The starting design was a 65-residue minibinder with three helices, set against the damage-inducible protein DinB from the Bacteroidota/Chlorobiota group. All structures and effects on binding described here were computed, not measured.

Target sequence: MTSFFKELFEYSHHFNQKLFDVFNSSSSDKVPEKSVKLFNHILNAHQIWNNRVDAQQQAFGVWEIHTISNLKNIDQTNYQQTLQILDKCNLTEIINYTNSKGQIFSNSIRDILFHIINHSTYHRAQIATEFKQHGLEPLVTDYIFYKR

Starting binder: MSAYERAVETAREAAEALERGASDEEGKDLFRRAEEALKHVPKSTDLGKTLDGLYDQLDSYLYNY

Backbone model:
């Protein structure tokens, strides 16, 4: 189980870094505004979920916009914190957490980790759609193509 | 402005903000306004169904990420 999650987060980290390269390129002023919001959201949500499992940082806002130059380091920090969780945590452990409107939920660390992967994949697909709709070449992020 | 007119405006603004990608601050304001509007508009009406759907979308957008 742990080794499979390592593969999934290597995949997610790989494509987040490639997205950063696209956003940070000399043509970055052509990147759709919604894509910038979505990429920040991927990274914010990952950081928030890591903190719910193992609080290490002050939580970001869900739709907070960071300086583009910081996005690479945010993804790298998120990835390293997830690797620490994978090394030290029992993935069947239940996490109790409260959302910002005071609702209380419980989920296993396993389900939280899969949610991070599934959520980021979902939003990377939205970014690809936004690129295509704006006449830009979308980044292909299909998992199976990465494993080839 | 009547409760009904406020509910229509809230629905329009929430739909527009969700499509554009609202900030946390704007999203939370619209969520609270949708919640208040639902107190005055029956969920059995077309407007009530629309507001209820937008309220759920705002909830997901803001709090279930």
């Amino acid at each position: 189980m742990t080794s499979f999650f390592k593969e999934l987060f290597e995949y997610s980290h790989h494509f987040n870094q490639k997205l950063f390269d696209v956003f940070n390129s000399s043509s970055s002023d052509k990147v759709p505004e919604k894509s910038v919001k979505l990429f920040n959201h991927i990274l914010n949500a990952h950081q928030i979920w890591n903190n719910r499992v193992d609080a290490q940082q002050q939580a970001f806002g869900v739709w907070e916009i960071h300086t583009i130059s910081n996005l690479k380091n945010i993804d790298q920090t998120n990835y390293q914190q997830t690797l620490q969780i994978l090394d030290k945590c029992n993935l069947t452990e239940i996490i109790n957490y409260t959302n910002s409107k005071g609702q209380i939920f419980s989920n296993s660390i396993r389900d939280i980790l899969f949610h991070i992967i599934n959520h980021s994949t979902y939003h990377r697909a939205q970014i690809a759609t936004e690129f295509k709709q704006h006449g830009l070449e979308p980044l292909v992020t299909d998992y199976i193509f990465y494993k080839r | 402005m009547s409760a009904y007119e406020r509910a229509v405006e809230t629905a329009r603004e929430a739909a527009e903000a969700l499509e554009r990608g609202a900030s946390d601050e704007e999203g939370k304001d619209l969520f609270r306004r949708a919640e208040e509007a639902l107190k005055h508009v029956p969920k059995s009406t077309d407007l009530g169904k629309t507001l209820d759907g937008l309220y759920d979308q705002l909830d997901s957008y803001l709090y279930n990420y």

The binder's terminal Tyr65 lay against target His41, Ala45, Ile48, Arg52 and Val62, with a hydrogen bond to Arg52 and backbone hydrogen bonds to target Trp49 and His115. Binder Asp24 and Tyr61 rested on target Trp63 and hydrogen-bonded to its loop. At another loop, binder Tyr63 covered target Ser100 and Lys101, and that lysine also touched binder Phe31 and formed a salt bridge with binder Asp59. Binder Gly21 made a backbone hydrogen bond to target Lys37.

Each variant carried changes to the template, meaning the best binder so far. The first changed Asn64 to Phe, in the binder's tail, where the asparagine only grazed target Phe105. In the prediction it looked like a worse binder than the template. It could not be placed reliably, so no contacts explained the loss.

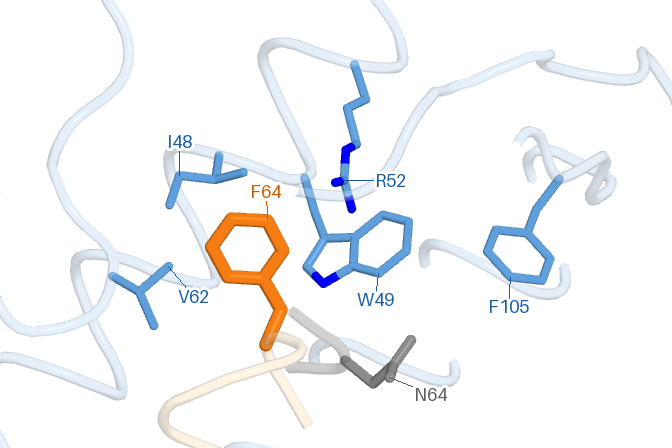
Asn64 to Phe near target Ile48, Trp49 and Phe105, with the old side chain gray, the new one orange and target residues blue. Throughout, dashed lines are the polar contacts of just the one model drawn; a bond that most other predictions lack is treated as absent in the text.

Tyr65 to Pro replaced the ring lying against target His41, Ala45, Ile48, Arg52 and Val62. Following this change, the binder was predicted to bind more weakly. No dependable pose emerged, perhaps because this template had too little grip elsewhere to spare the ring.

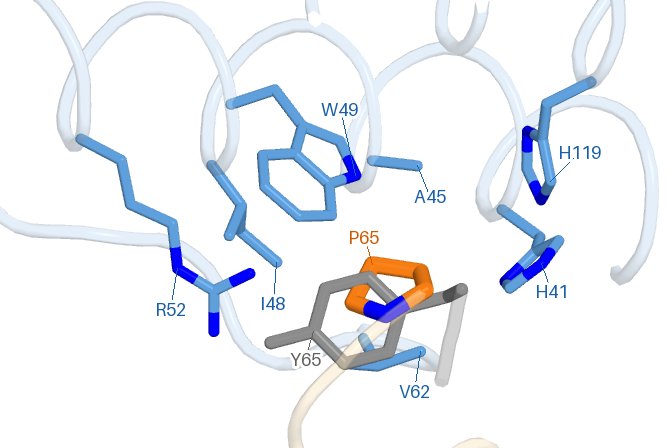
Tyr65 to Pro among target His41, Ala45, Ile48, Arg52 and Val62.

Gly21 to Ala added a methyl group in the loop after the first helix, where glycine had offered only its backbone to target Lys37. Against the target, the variant was predicted to perform far better, and it became the template. Alanine kept the hydrogen bond and nestled against target Lys37 and Trp63. Binder Asn64 now rested on target Phe105, and binder Glu19 gained a salt bridge to target Lys34, though it also approached the like-charged target Glu130. The methyl probably filled a gap while stiffening the loop.

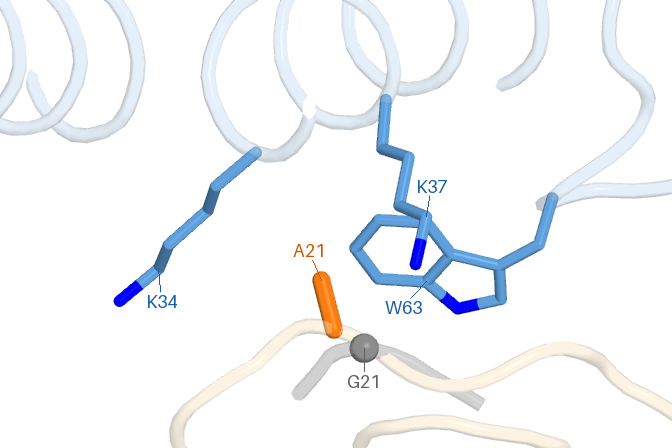
Gly21 to Ala beside target Lys34, Lys37 and Trp63.

Ala21 to Trp came with Tyr63 to Thr. The alanine had touched target Lys37 and Trp63, and the tyrosine, on the third helix, target Ser100 and Lys101. In terms of predicted binding, the pair made the binder far inferior to the template, with no clear placement. Tryptophan may have been too bulky, or threonine too small; the effects could not be separated.

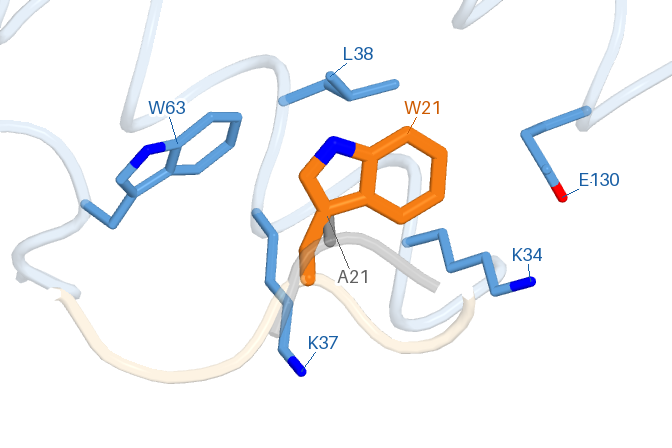
Ala21 to Trp near target Lys34, Lys37, Leu38 and Trp63.

Arg20 to Glu reversed a charge at the end of the first helix, where arginine made a backbone hydrogen bond to target Lys37. This left the modelled binder holding the target much less tightly. An acid near a lysine might seem favorable, and without a trustworthy pose the loss went unexplained.

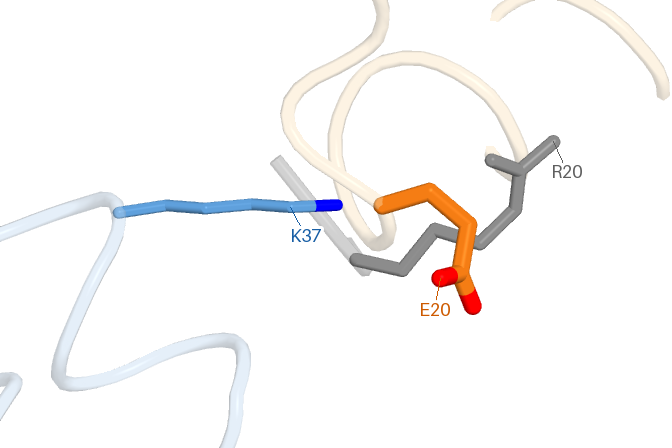
Arg20 to Glu beside target Lys37.

Arg20 to Gln was paired with Asn64 to Ser. The arginine's backbone had bonded to target Lys37, while the asparagine hydrogen-bonded to target Asn99 and leaned on Phe105. Set against the template, this was a much weaker predicted binder, with no settled position. The shorter serine may have failed to reach target Asn99, but either change could have been responsible.

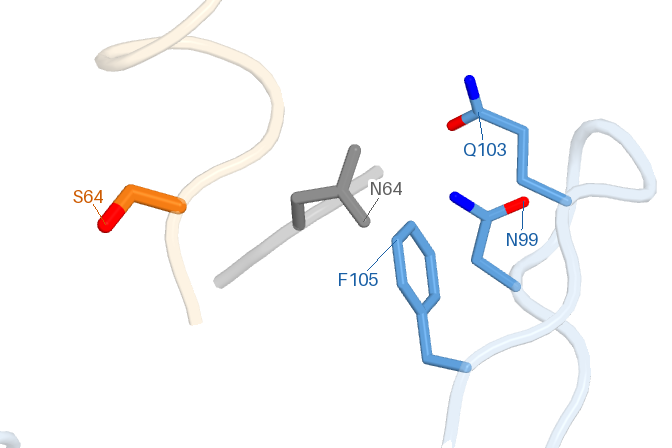
Asn64 to Ser, laid onto the template's pose, near target Asn99, Gln103 and Phe105.

Tyr63 to Asp put a short acid in place of the ring covering target Ser100 and Lys101. In the prediction it looked like a far worse binder than the template, and its placement was uncertain. A ring can lie along the hydrocarbon stem of a lysine, and an opposite charge apparently did not make up for that surface.

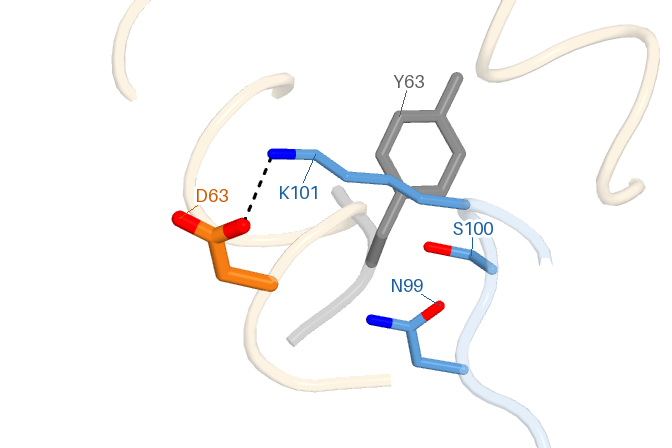
Tyr63 to Asp beside target Asn99, Ser100 and Lys101.

Tyr63 to Phe and Tyr65 to Phe removed the hydroxyl from each ring. The former had touched target Ser100 and Lys101, and the latter, in this template, target Ile48 and Val62. Following these changes, the binder was expected to bind much more weakly. No reliable pose was found; at least one hydroxyl presumably mattered, although the template's contacts did not show how.

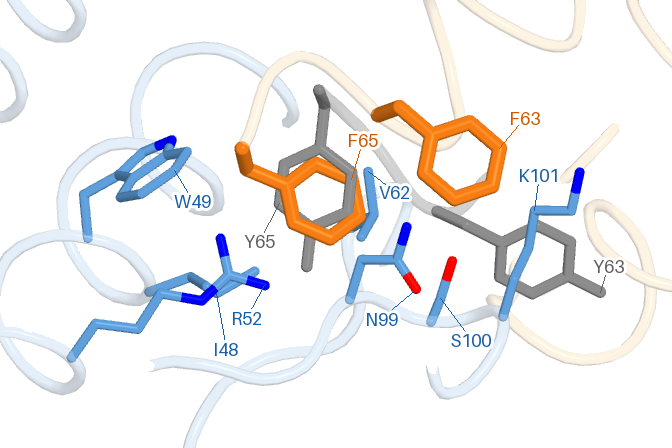
Tyr63 to Phe and Tyr65 to Phe, with target Ile48, Val62, Ser100 and Lys101.

Leu62 to Ser accompanied Asn64 to Tyr. The leucine, on the third helix, had only brushed target Val62 and Ser100, and the asparagine had engaged target Asn99 and Phe105. The variant was computed to perform far worse than the template and lacked a convincing pose. Serine may have loosened the helix, or tyrosine may have sacrificed the bond to target Asn99.

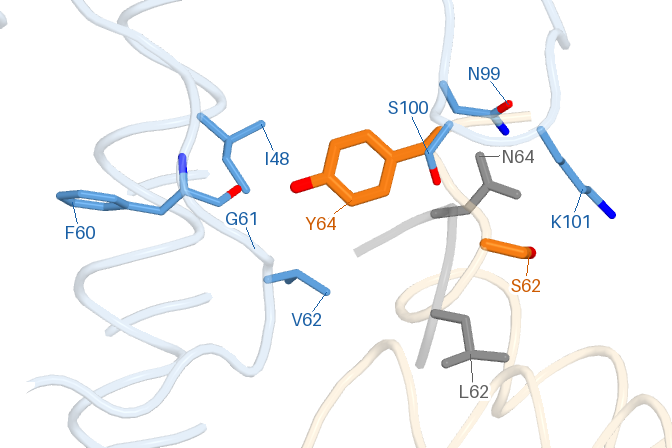
Leu62 to Ser and Asn64 to Tyr, laid onto the template's pose, near target Val62, Asn99 and Ser100.

Arg20 to Asn placed a short, neutral side chain on the backbone that bonded to target Lys37. For predicted binding, this made the binder far inferior to the template. Its position was unresolved, but asparagine favors helices less than arginine and might have disturbed this turn.

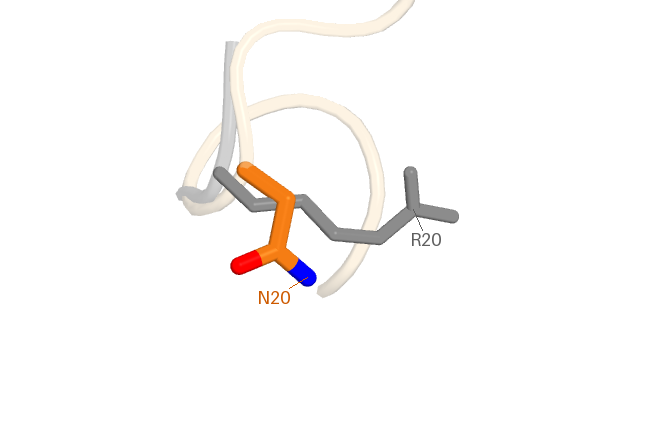
Arg20 to Asn, laid onto the template's pose, with no target residue close enough to draw.

Val8 to Ser altered a first-helix residue that had no lasting contact with the target. The change was predicted to leave the binder attached much less tightly, and no firm pose emerged. Trading a hydrophobic side chain for a small polar one may have weakened the binder's own fold.

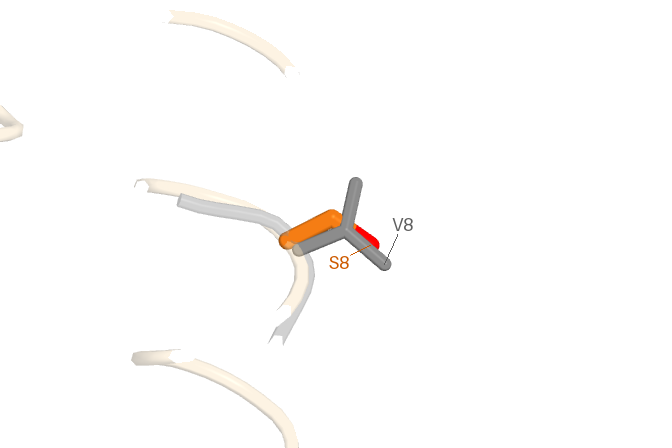
Val8 to Ser, with no target residue near enough to show.

Ala21 to Gly and Tyr65 to Val removed the methyl touching target Lys37 and Trp63 and the ring touching target Ile48 and Val62. Beside the template, this was a much weaker predicted binder that could not be positioned with confidence. Undoing the helpful alanine probably contributed, while valine's share remained unknown.

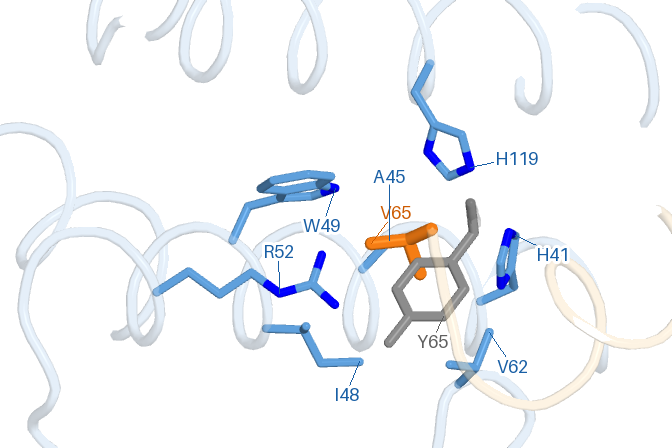
Tyr65 to Val among target Ala45, Ile48, Trp49 and Val62.

Ala21 to Tyr put a phenol ring where the methyl had met target Lys37 and Trp63. In the prediction it looked like a better binder, and it became the template. Tyr21 kept the backbone hydrogen bond and spread across target Lys34, Lys37, Leu38 and Trp63, whose lysine stems and hydrophobic side chains likely suited a flat ring. Binder Asp24 regained hydrogen bonds to the backbone of target Val62 and Trp63. Binder Glu19 moved clear of target Glu130, while binder Asn64 lost its packing against target Phe105.

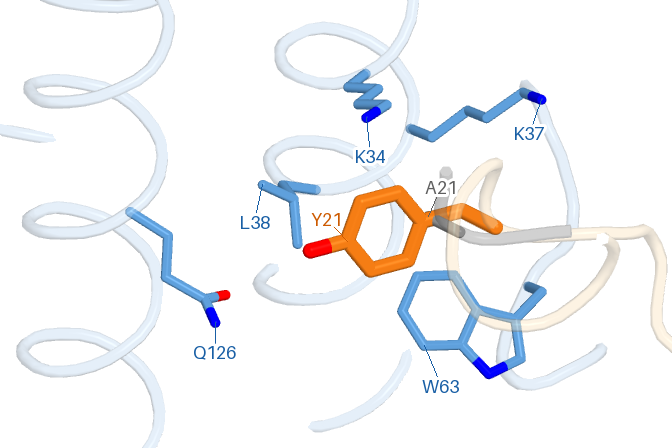
Ala21 to Tyr with target Lys34, Lys37, Leu38 and Trp63.

Tyr65 to Arg replaced a residue that now lay against target Ala45, Ile48 and Val62, its backbone bonded to target Trp49 and His115. Following the change, predicted binding was much weaker. Arginine touched target His41 and Val62 and kept the bond to Trp49, but lost Ala45, Ile48 and His115; binder Phe31 gained contact with target Lys101. A long cation near target Arg52 may have pulled the tail out of position.

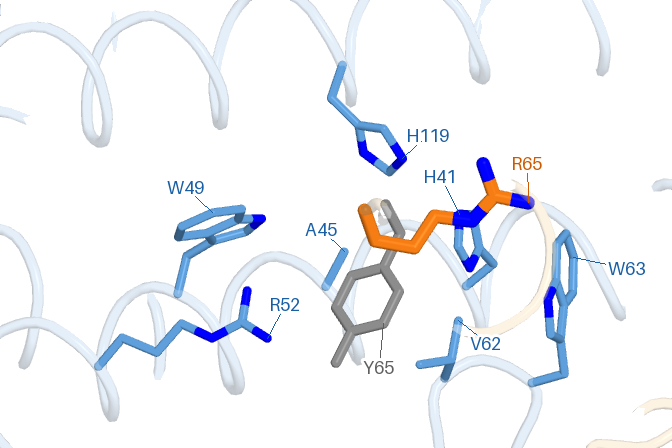
Tyr65 to Arg near target His41, Trp49, Arg52 and Val62.

Asp24 to Pro was combined with Tyr63 to Trp. The aspartate, on the second helix, had hydrogen-bonded to the backbone of target Val62 and Trp63, and the tyrosine had covered target Ser100 and Lys101. Against the target, the variant was predicted to perform worse than the template. Tryptophan kept the tyrosine's partners and binder Phe31 met target Lys101, but proline merely rested on target Trp63. The lost hydrogen bonds were a plausible cause, though neither change was tested alone.

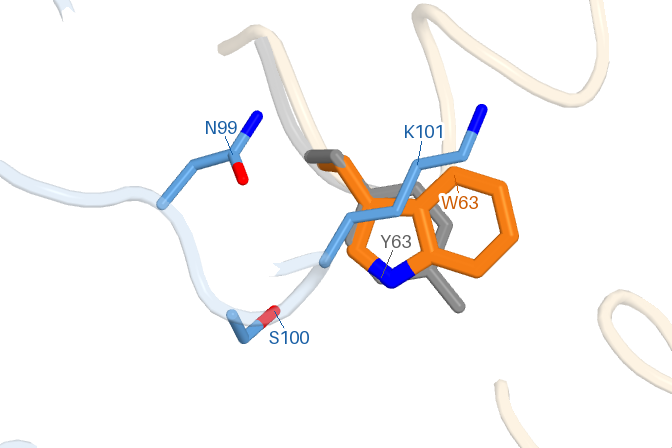
Tyr63 to Trp beside target Asn99, Ser100 and Lys101.

Arg20 to Ile put a branched hydrocarbon on the residue whose backbone bonded to target Lys37. In terms of predicted binding, it was about on par with the template, which was retained. Isoleucine made the same bond, suggesting that the arginine side chain contributed little in this setting.

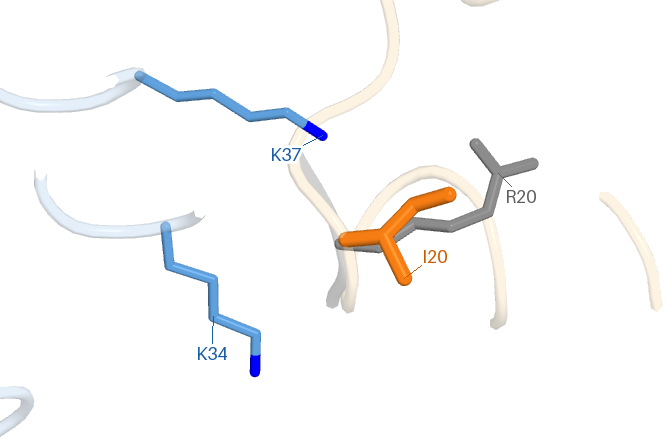
Arg20 to Ile near target Lys34 and Lys37.

Ala22 to Leu enlarged a loop residue that scarcely reached target Trp63. This left the modelled binder holding on much less tightly than the template. Leucine made equally slight contact, so the interface offered no explanation; the bulk may have strained the binder's own loop.

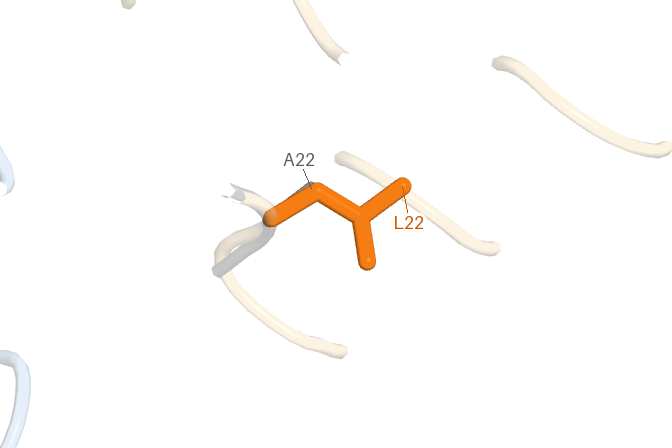
Ala22 to Leu, with no target residue within drawing distance.

Tyr21 to Val and Tyr65 to Thr exchanged rings for short, branched side chains. The first ring had covered target Lys34, Lys37, Leu38 and Trp63, and the second target Ala45, Ile48 and Val62. Set against the template, the variant was a far weaker predicted binder, without a credible pose. Shrinking both patches at once probably removed too much packing.

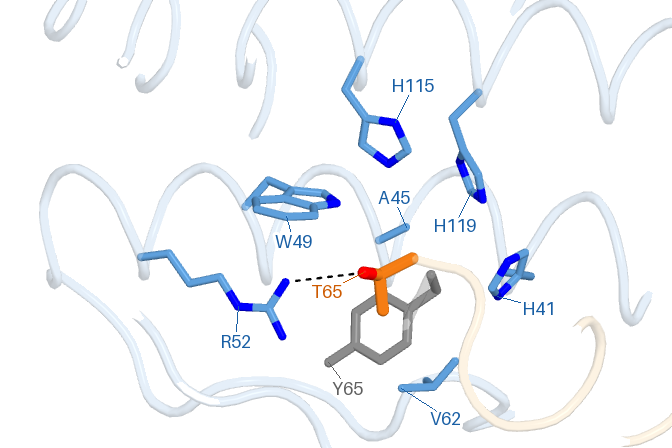
Tyr65 to Thr near target Ala45, Trp49, Val62 and His115.

Arg20 to Glu and Tyr65 to Pro were then made together. The arginine had bonded through its backbone to target Lys37, and the tyrosine ring had lain against target Ala45, Ile48 and Val62. In the prediction this looked like a better binder than the template, and both changes were kept. Glu20 retained the backbone bond and added a salt bridge to target Lys34. Pro65 touched target Val62 and preserved the backbone bonds to target Trp49 and His115. Each change had fared badly alone, but on templates lacking Tyr21. With that ring in place, the salt bridge or a stiffer tail may have become useful, although neither could be credited separately.

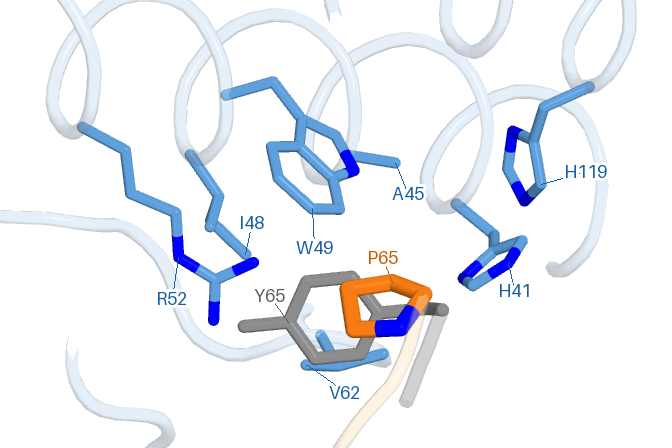
Tyr65 to Pro among target His41, Ile48, Trp49 and Val62.

That variant, carrying Glu20, Tyr21 and Pro65, was the best overall. It had a confidently modelled interface and was predicted to bind far better than the starting design.

Final binder: MSAYERAVETAREAAEALEEYASDEEGKDLFRRAEEALKHVPKSTDLGKTLDGLYDQLDSYLYNP

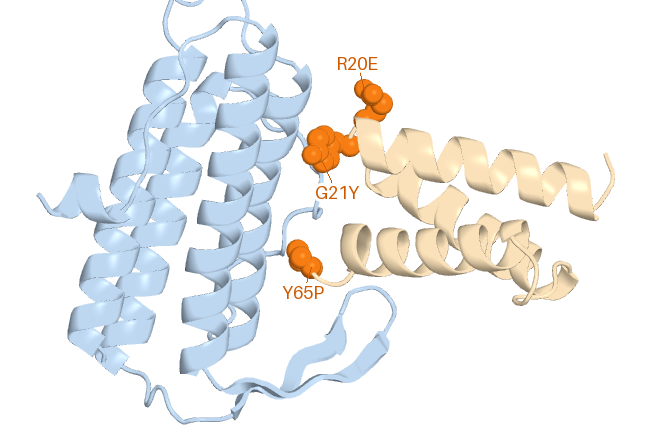
The whole final complex, with the target pale blue, the binder pale orange and side chains that differ from the start as orange spheres.

The predictions favored, most clearly, a side chain at binder position 21 that covered the patch formed by target Lys34, Lys37, Leu38 and Trp63. Alanine improved on glycine, and tyrosine on alanine. Beside that tyrosine, position 20 kept its backbone bond with varied side chains, and glutamate could also pair with target Lys34. At position 65, backbone bonds to target Trp49 and His115 seemed to matter, supplied by tyrosine or, alongside Glu20 and Tyr21, by proline.

The favored binder also kept Asp24 to bond to the target's loop backbone, aromatic Tyr61 against target Trp63, and the small amide of Asn64 for target Asn99. Binder Tyr63 and Phe31 gave target Lys101 rings to lie against, while binder Asp59 met its charge. The predictions argued against a short acid at 63, arginine at 65, aromatic bulk at 64, leucine at 22 and serine at 8, and against assuming that a change would behave alike on every template.